# Editing an antibody Fv against a Rufibacter STAS/SEC14 domain-containing protein

Target, a STAS/SEC14 domain-containing protein from Rufibacter: MDPVETESFKVLLNESHQIGILIWKREISLEECQQGLRELFYLLDEHELGKCLIDTNHRGELSSEAEEWEISLLQNDKLTFKAKELHIALLMSEEKYQKMIHDYSLDRVCKYNLPIKINYFTHNEEAMDWLIHEPPVNSK

Starting Fv: VH: QVQLVQSGAEVKKPGASVKVSCKAFGYTVSDYGMHWVRQAPGQGLEWVGWITFFDGYTKYAQKFQGRVTMTRDTSISTAYMELSRLRSDDTAVYYCARGELINLHPTLDVWGQGTMVTVSS VL: DIQMTQSPSSVSASVGDRVTIACRASQDIYNQLNWYQQRPGKAPQLLIYAADRLESGVPSRFSGSGSGTDFTLTINSLQPEDFATYYCQQGDLLSSTFGGGTKLEIK

Co-folded model of the target and the binder:
């Protein structure tokens, strides 16, 4: 499958491991955030994927508007997947990762309210290793 | 309060076009899409297509490709569906319904009141 | 395209009865199934989403179950206001398909 690429993002499929990949190429607006996530989720649905990586290394800080929208998406229990649980690896800069853990602002409660498991990484290899080797919860 | 209000009933001749409007209230339209669903008299529901408000992305059911055009005007929170080359079997109530922008599965949680379109000689 | 088959096409029941309506998809749709209620002369209303989640304001006598290809809507204590037609619906990538409907008639 050919990647979808714009000035602000790239969405592609890792066919070997069946992982959807979204790469933010630069700082993004709310509209660009919505476009990129729509493309990622369409890829996940089209290929029946339960695993994705989102690379935020070049994205910078989200506007308050975009951040609030992303949070509301994770709280939306009408969002469904063609897998029992969606595994999301968030790849970020070391600086952003340290700010995140210092602020205690990230919450893994989302995996109890929605079938989503989110883990955070600063190295692509570790993110991919987690996605490749973590079995889906409740697979039957 | 979230609400969708549609334009009034239309009577058309075969071969004409009709444009139905759907105005949204009580929410940020740019975060959602608008779906169109029709229902012929005494029949079930049939999905026509959808449009996203924020960038105007559209998808139409194959049956309507080439005859339907969906547009929107975000500044007045209004979506439009235009159906051309009308036939008598296009006689139906046309509904707009709100769906989530990222929803891989269109869950239509708010519906307009419907617009009756009658196509007769 | 995915085909959605509802059965029965109609059912008659008395107030207080338990009614079950079936929906079958032609292929695996996981839990991506919604139920809608349409009272005569009214727009449809979302009843259940994601196969078994009740929409806000829907009475607890309604329940949904199933996954994969076989789904069920159950009404556990039929009330007079439940006279309506019920539709199942699945969404798939950029599309949607409704079942043919089940008309519930109150005896």

The site was a largely helical surface bordered by loops. The heavy chain covered helical residues including Q34, R38, F41, Y42 and W69, while the light chain reached the charged loop residues E48, D77, K78 and K82.

Binder residues are labelled heavy or light, and unlabelled residues belong to the target. Numbering is sequential along each chain. All structures and binding effects here were predicted, and none were measured.

## Candidate 1: heavy I102->V

Heavy I102, in CDR-H3, sat among L37, R38, F41, W69 and L73. With valine there, the candidate was expected to be a weaker binder, so the start remained the working design. No reliable pose emerged, but losing a methyl group may have loosened the fit in this background.

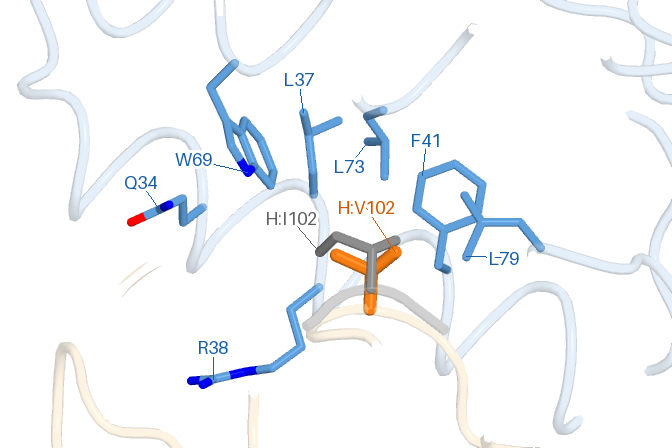
Heavy I102->V near F41, W69 and L73, with the old side chain gray, the new one orange and target residues blue. Dashes in these pictures mark polar contacts in a single prediction; a bond that most other predictions lack is treated as absent in the text.

## Candidate 2: heavy L104->P

Heavy L104, also in CDR-H3, lay against F41, Y42 and D45. Proline was expected to give a stronger binder, and this became the working design. It kept the Y42 and D45 contacts while heavy H105 also reached D45, suggesting that proline's restricted backbone favored a useful loop shape.

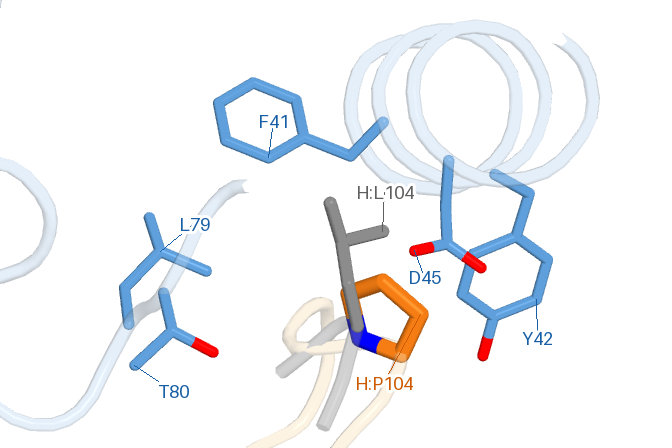
Heavy L104->P beside F41, Y42 and D45.

## Candidate 3: heavy T107->S + light Y30->N + light Y49->Q

Heavy T107 touched K78. Light Y30 and light Y49 hydrogen-bonded to E48 and D77 and leaned on K82 and K78, respectively. Shrinking all three was expected to make a far weaker binder, and the edits were dropped. The complex could not be modelled confidently, though lost packing against the lysines was a plausible cause.

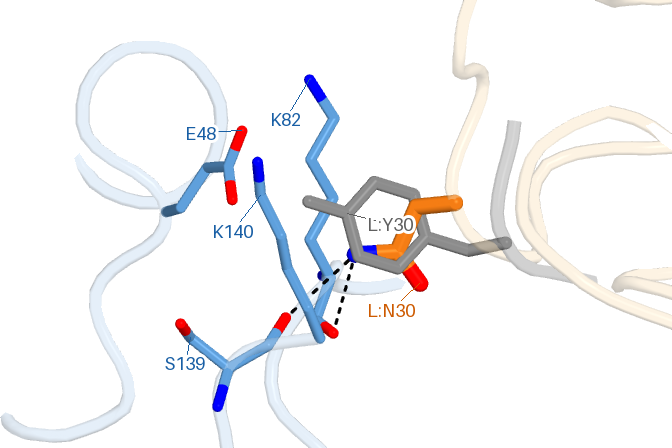
Light Y30->N near E48 and K82.

## Candidate 4: heavy I102->W + light R53->I

Heavy I102 contacted R38, F41, W69 and L73, while light R53 in CDR-L2 hydrogen-bonded to the D77 backbone. A far weaker binder was expected, and the pair was set aside. With no dependable pose, crowding by tryptophan and loss of the hydrogen bond both remained possible explanations.

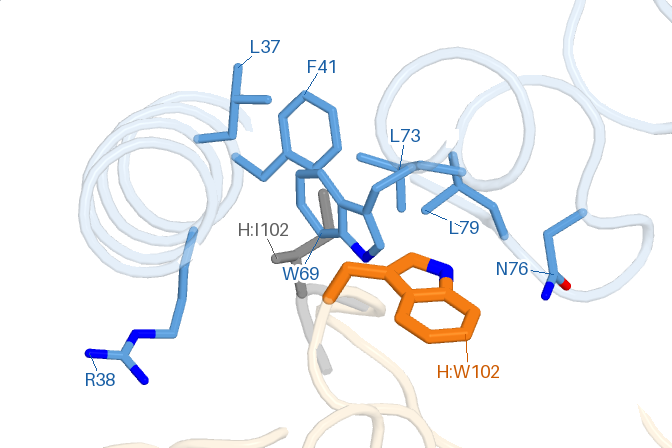
Heavy I102->W among R38, F41, W69 and L73.

## Candidate 5: heavy L101->P

Heavy L101 in CDR-H3 rested on Q34. The proline variant was expected to be a stronger binder and became the working design. Proline only grazed R38, while heavy E100 gained a hydrogen bond to N76 and heavy D31 lost one to Q34. These contacts did not explain the gain, which may have come from a stiffer loop.

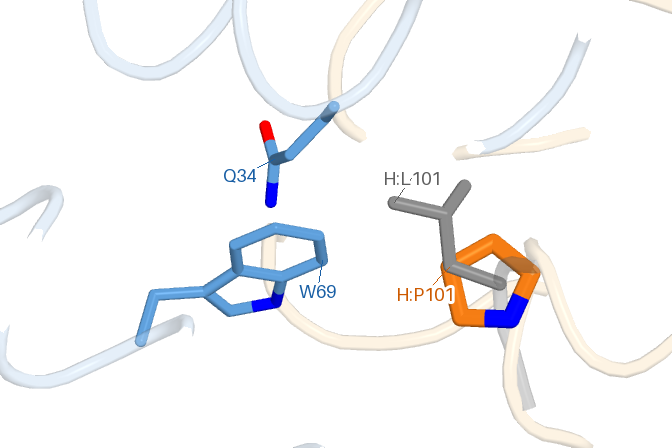
Heavy L101->P beside Q34 and W69.

## Candidate 6: heavy D31->R + heavy F54->A + heavy I102->V

Heavy D31 in CDR-H1 touched W69, heavy F54 in CDR-H2 covered Q34, Q35 and R38, and heavy I102 still met R38, F41, W69 and L73. Together the edits were expected to yield a stronger binder, and all were carried forward.

Heavy R31 formed a salt bridge with E68, heavy A54 made little contact, and heavy V102 kept isoleucine's partners while adding Q34. Heavy P101 settled against Q34 and W69, its backbone hydrogen-bonding to R38. Smaller side chains may have let CDR-H3 seat differently. Given candidate 1, valine's effect either depended on its neighbors or was outweighed here.

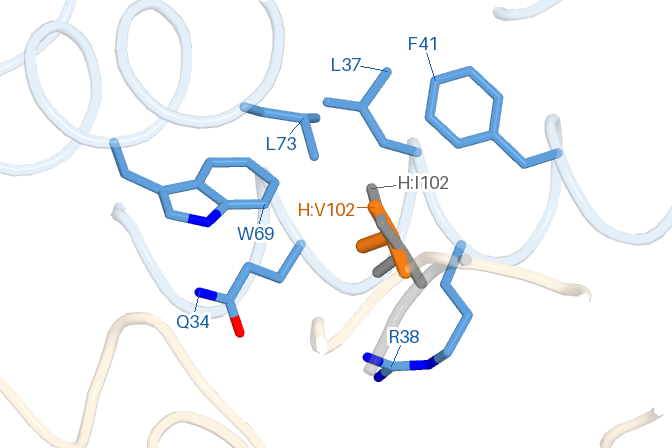
Heavy I102->V among Q34, R38, F41, W69 and L73.

## Candidate 7: heavy R31->D

Heavy R31 paired with E68 and lay on W69. Restoring aspartate was expected to give an equally strong binder, and the working design kept arginine. Aspartate still touched W69 and added a backbone hydrogen bond to it, so the salt bridge appeared dispensable.

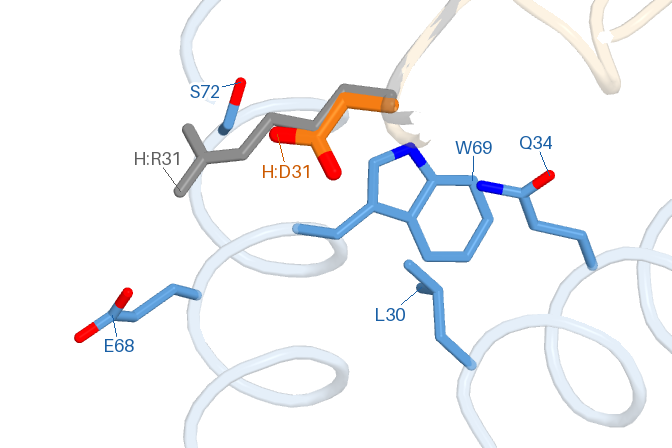
Heavy R31->D near E68 and W69.

## Candidate 8: heavy H105->G

Heavy H105 in CDR-H3 pressed against D45 and hydrogen-bonded to it. The glycine variant, expected to be a weaker binder, was not kept. Glycine made no lasting target contact, and lost packing or added flexibility probably outweighed contacts gained elsewhere.

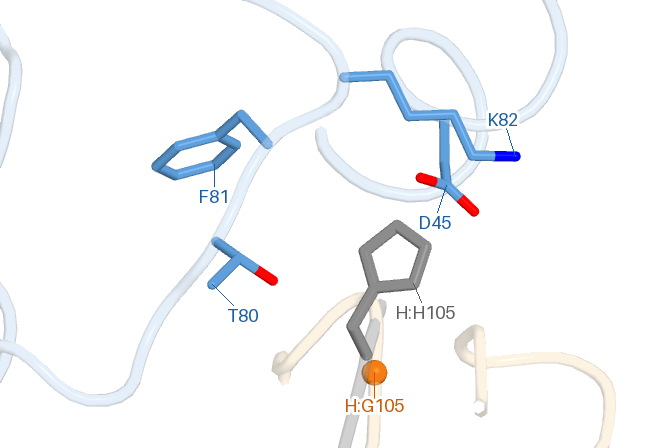
Heavy H105->G near D45 and T80.

## Candidate 9: heavy R31->N + heavy H105->F

Heavy R31 engaged E68 and W69, and heavy H105 engaged D45. This candidate was expected to bind about as well as the working design, which stayed. Asparagine retained W69, and phenylalanine rested on T80. Read alongside glycine, this suggested that a ring at heavy 105 mattered more than the D45 hydrogen bond.

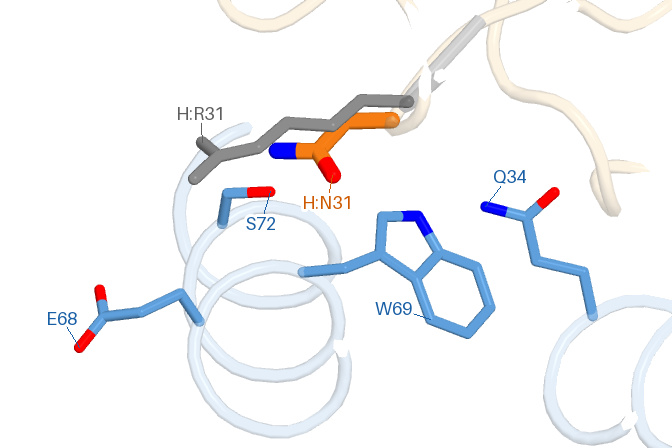
Heavy R31->N beside E68 and W69.

## Candidate 10: heavy Y57->Q + heavy P101->Q + light A50->D

Heavy Y57 in CDR-H2 lay against R38 and Y42, heavy P101 contacted Q34, R38 and W69, and light A50 in CDR-L2 brushed T80. The trio was expected to be a much weaker binder and was discarded. Its placement was uncertain. Lost aromatic packing, a looser loop or a new charge near the interface could each have contributed.

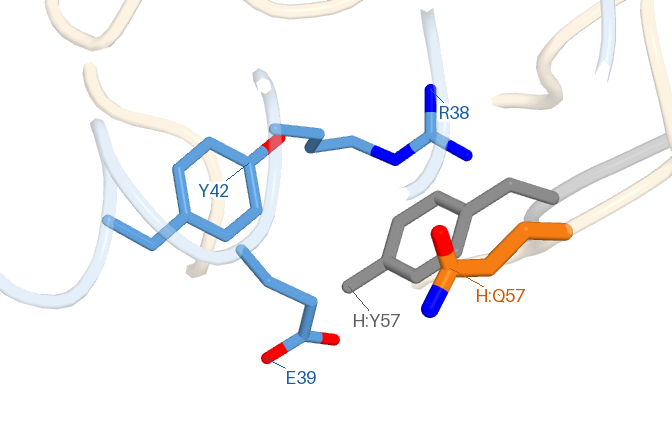
Heavy Y57->Q near R38 and Y42, overlaid on the earlier design's pose.

## Candidate 11: heavy A54->K + heavy P104->H

Heavy A54 scarcely reached E31 and Q34, whereas heavy P104 nestled against F41, Y42, D45 and F81. The expectation was a far weaker binder, so neither edit was kept. No trustworthy pose was available, but the bulkier side chains may have fitted poorly or altered CDR-H3's shape.

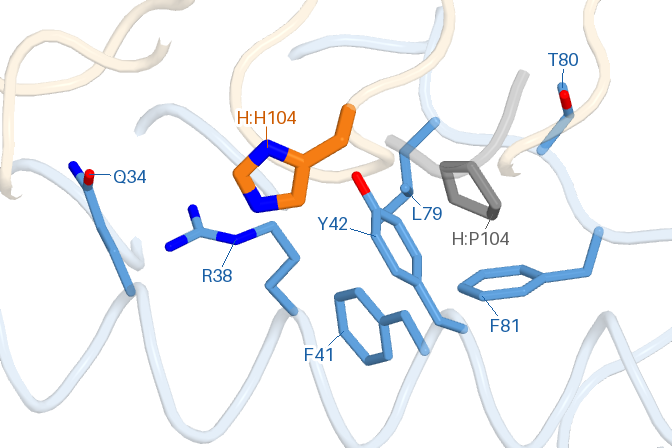
Heavy P104->H near F41, Y42 and F81, overlaid on the earlier design's pose.

## Candidate 12: heavy H105->N + heavy D109->Q + light Q32->M

Heavy H105 bonded to D45, heavy D109 in CDR-H3 grazed K78, and light Q32 in CDR-L1 skimmed T80, F81 and K82. This combination was expected to be a far weaker binder and was dropped. Asparagine hydrogen-bonded to T80 and methionine met F81 and K82, but the pose shifted and heavy V102 lost R38 and L73. New loop contacts apparently came at the expense of central packing.

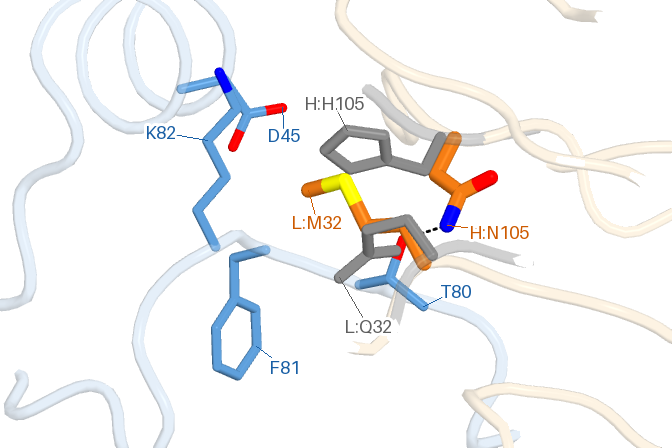
Light Q32->M + heavy H105->N near D45, T80, F81 and K82.

## Candidate 13: light Y30->K + light L94->Y

Light Y30 in CDR-L1 hydrogen-bonded to E48 and touched K82, while light L94 in CDR-L3 had no consistent partner. Expected to be a stronger binder, this candidate became the working design. Lysine formed a salt bridge with E48. Tyrosine lay against R38 and Y42 and hydrogen-bonded to the R38 backbone, and light D92 paired with K82, though close to the like-charged D45. Charge pairing, added aromatic surface or both could explain the gain.

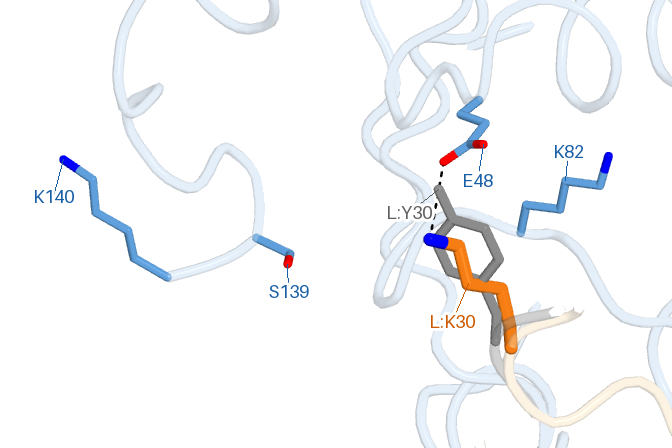
Light Y30->K beside E48 and K82.

## Candidate 14: light K30->D + light D92->A

Light K30 paired with E48, and light D92 in CDR-L3 paired with K82 near D45. A binder of similar strength was expected, leaving the working design unchanged. Both salt bridges vanished, and the new residues hardly reached the target. Relief of repulsion from D45, plus new hydrogen bonds from heavy H105 to T80, may have compensated.

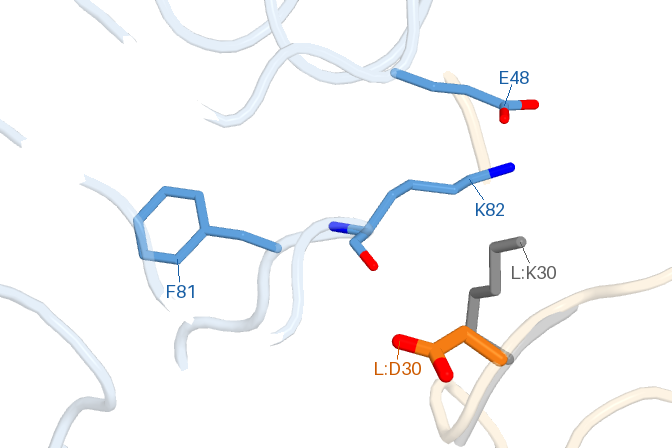
Light K30->D near E48, F81 and K82.

## Candidate 15: heavy P104->N

Heavy P104 sat against F41 and D45. Asparagine was expected to make a weaker binder, so proline stayed. The new residue hydrogen-bonded to D45 and the F41 backbone, but light D92 lost its bridge to K82. Extra hydrogen bonds seemingly could not replace proline's backbone constraint.

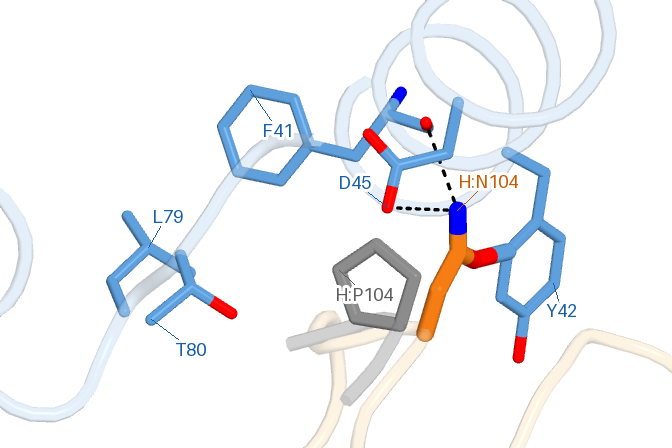
Heavy P104->N beside F41, Y42 and D45.

## Candidate 16: heavy R31->K + heavy E100->K

Heavy R31 contacted E68 and W69, and heavy E100 in CDR-H3 hydrogen-bonded to N76. The double lysine variant was expected to be a much weaker binder and was rejected. It gave no reliable pose. Since heavy 31 had tolerated other residues, charge reversal at heavy 100, near K78, was the likelier cause.

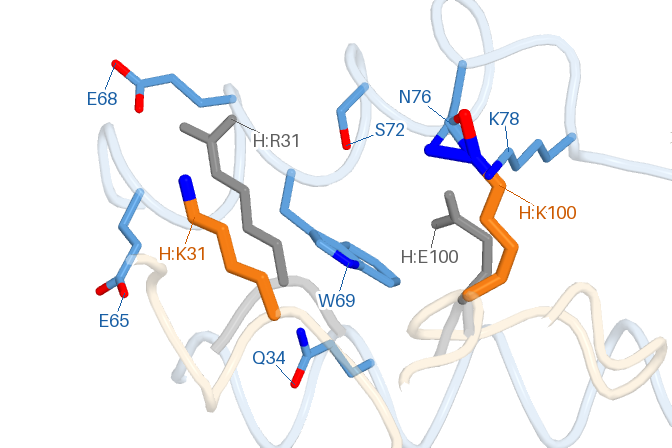
Heavy R31->K + heavy E100->K near E68, W69, N76 and K78.

## Candidate 17: heavy P104->L

Heavy P104, resting on F41 and D45, reverted to the starting leucine. A far weaker binder was expected, and proline was retained. Leucine touched F41, Y42 and D45, yet light Q32 lost a hydrogen bond to T80 and light D92 lost its bridge to K82. Proline may therefore have helped position the wider interface.

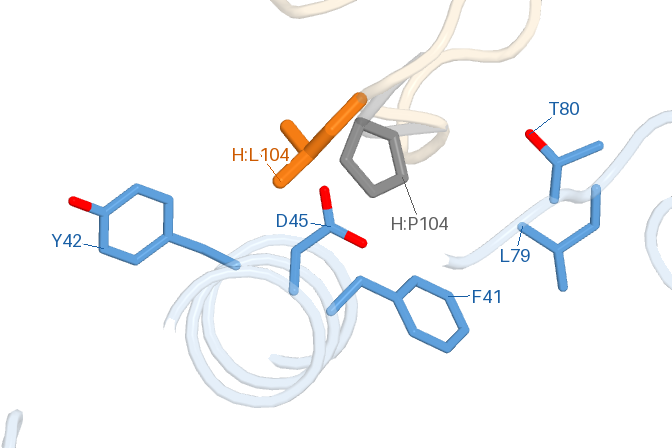
Heavy P104->L beside F41, Y42 and D45.

## The final design

Candidate 13 was the best overall, expected to be a far stronger binder than the start, with a confidently modelled interface. It carried heavy D31->R + heavy F54->A + heavy L101->P + heavy I102->V + heavy L104->P + light Y30->K + light L94->Y.

Final Fv: VH: QVQLVQSGAEVKKPGASVKVSCKAFGYTVSRYGMHWVRQAPGQGLEWVGWITFADGYTKYAQKFQGRVTMTRDTSISTAYMELSRLRSDDTAVYYCARGEPVNPHPTLDVWGQGTMVTVSS VL: DIQMTQSPSSVSASVGDRVTIACRASQDIKNQLNWYQQRPGKAPQLLIYAADRLESGVPSRFSGSGSGTDFTLTINSLQPEDFATYYCQQGDLYSSTFGGGTKLEIK

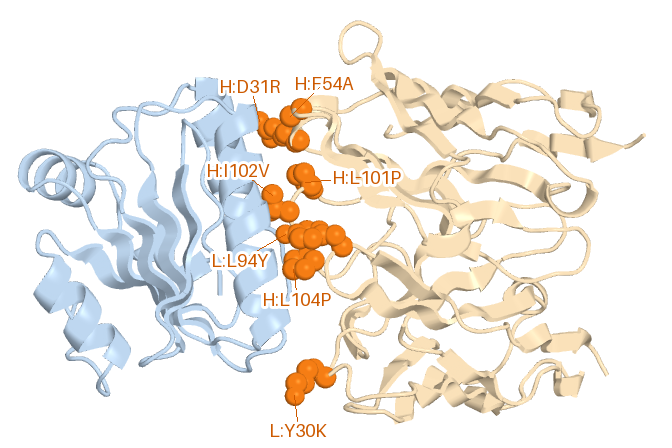
The final complex, with the target pale blue, the binder pale orange and side chains that differ from the start as orange spheres.

## What this target wants from a binder

The predictions favored a compact, constrained CDR-H3 against the helices. Prolines at heavy 101 and heavy 104 had the clearest support, each from a single edit. Between them, an aliphatic residue at heavy 102 met F41, W69 and L73, with valine appearing in the best design alongside alanine at heavy 54. A ring seemed preferred at heavy 105, whereas heavy 31 accepted varied polar residues.

On the less direct evidence of combined edits, the predictions favored glutamate at heavy 100, tyrosines at heavy 57 and light 49, and light K30 together with light Y94. They disfavored replacing heavy P104 or placing glycine at heavy 105, as well as combinations containing tryptophan at heavy 102 or lysine at heavy 100. Overall, loop shape and central packing appeared to count for more than individual salt bridges at the edge.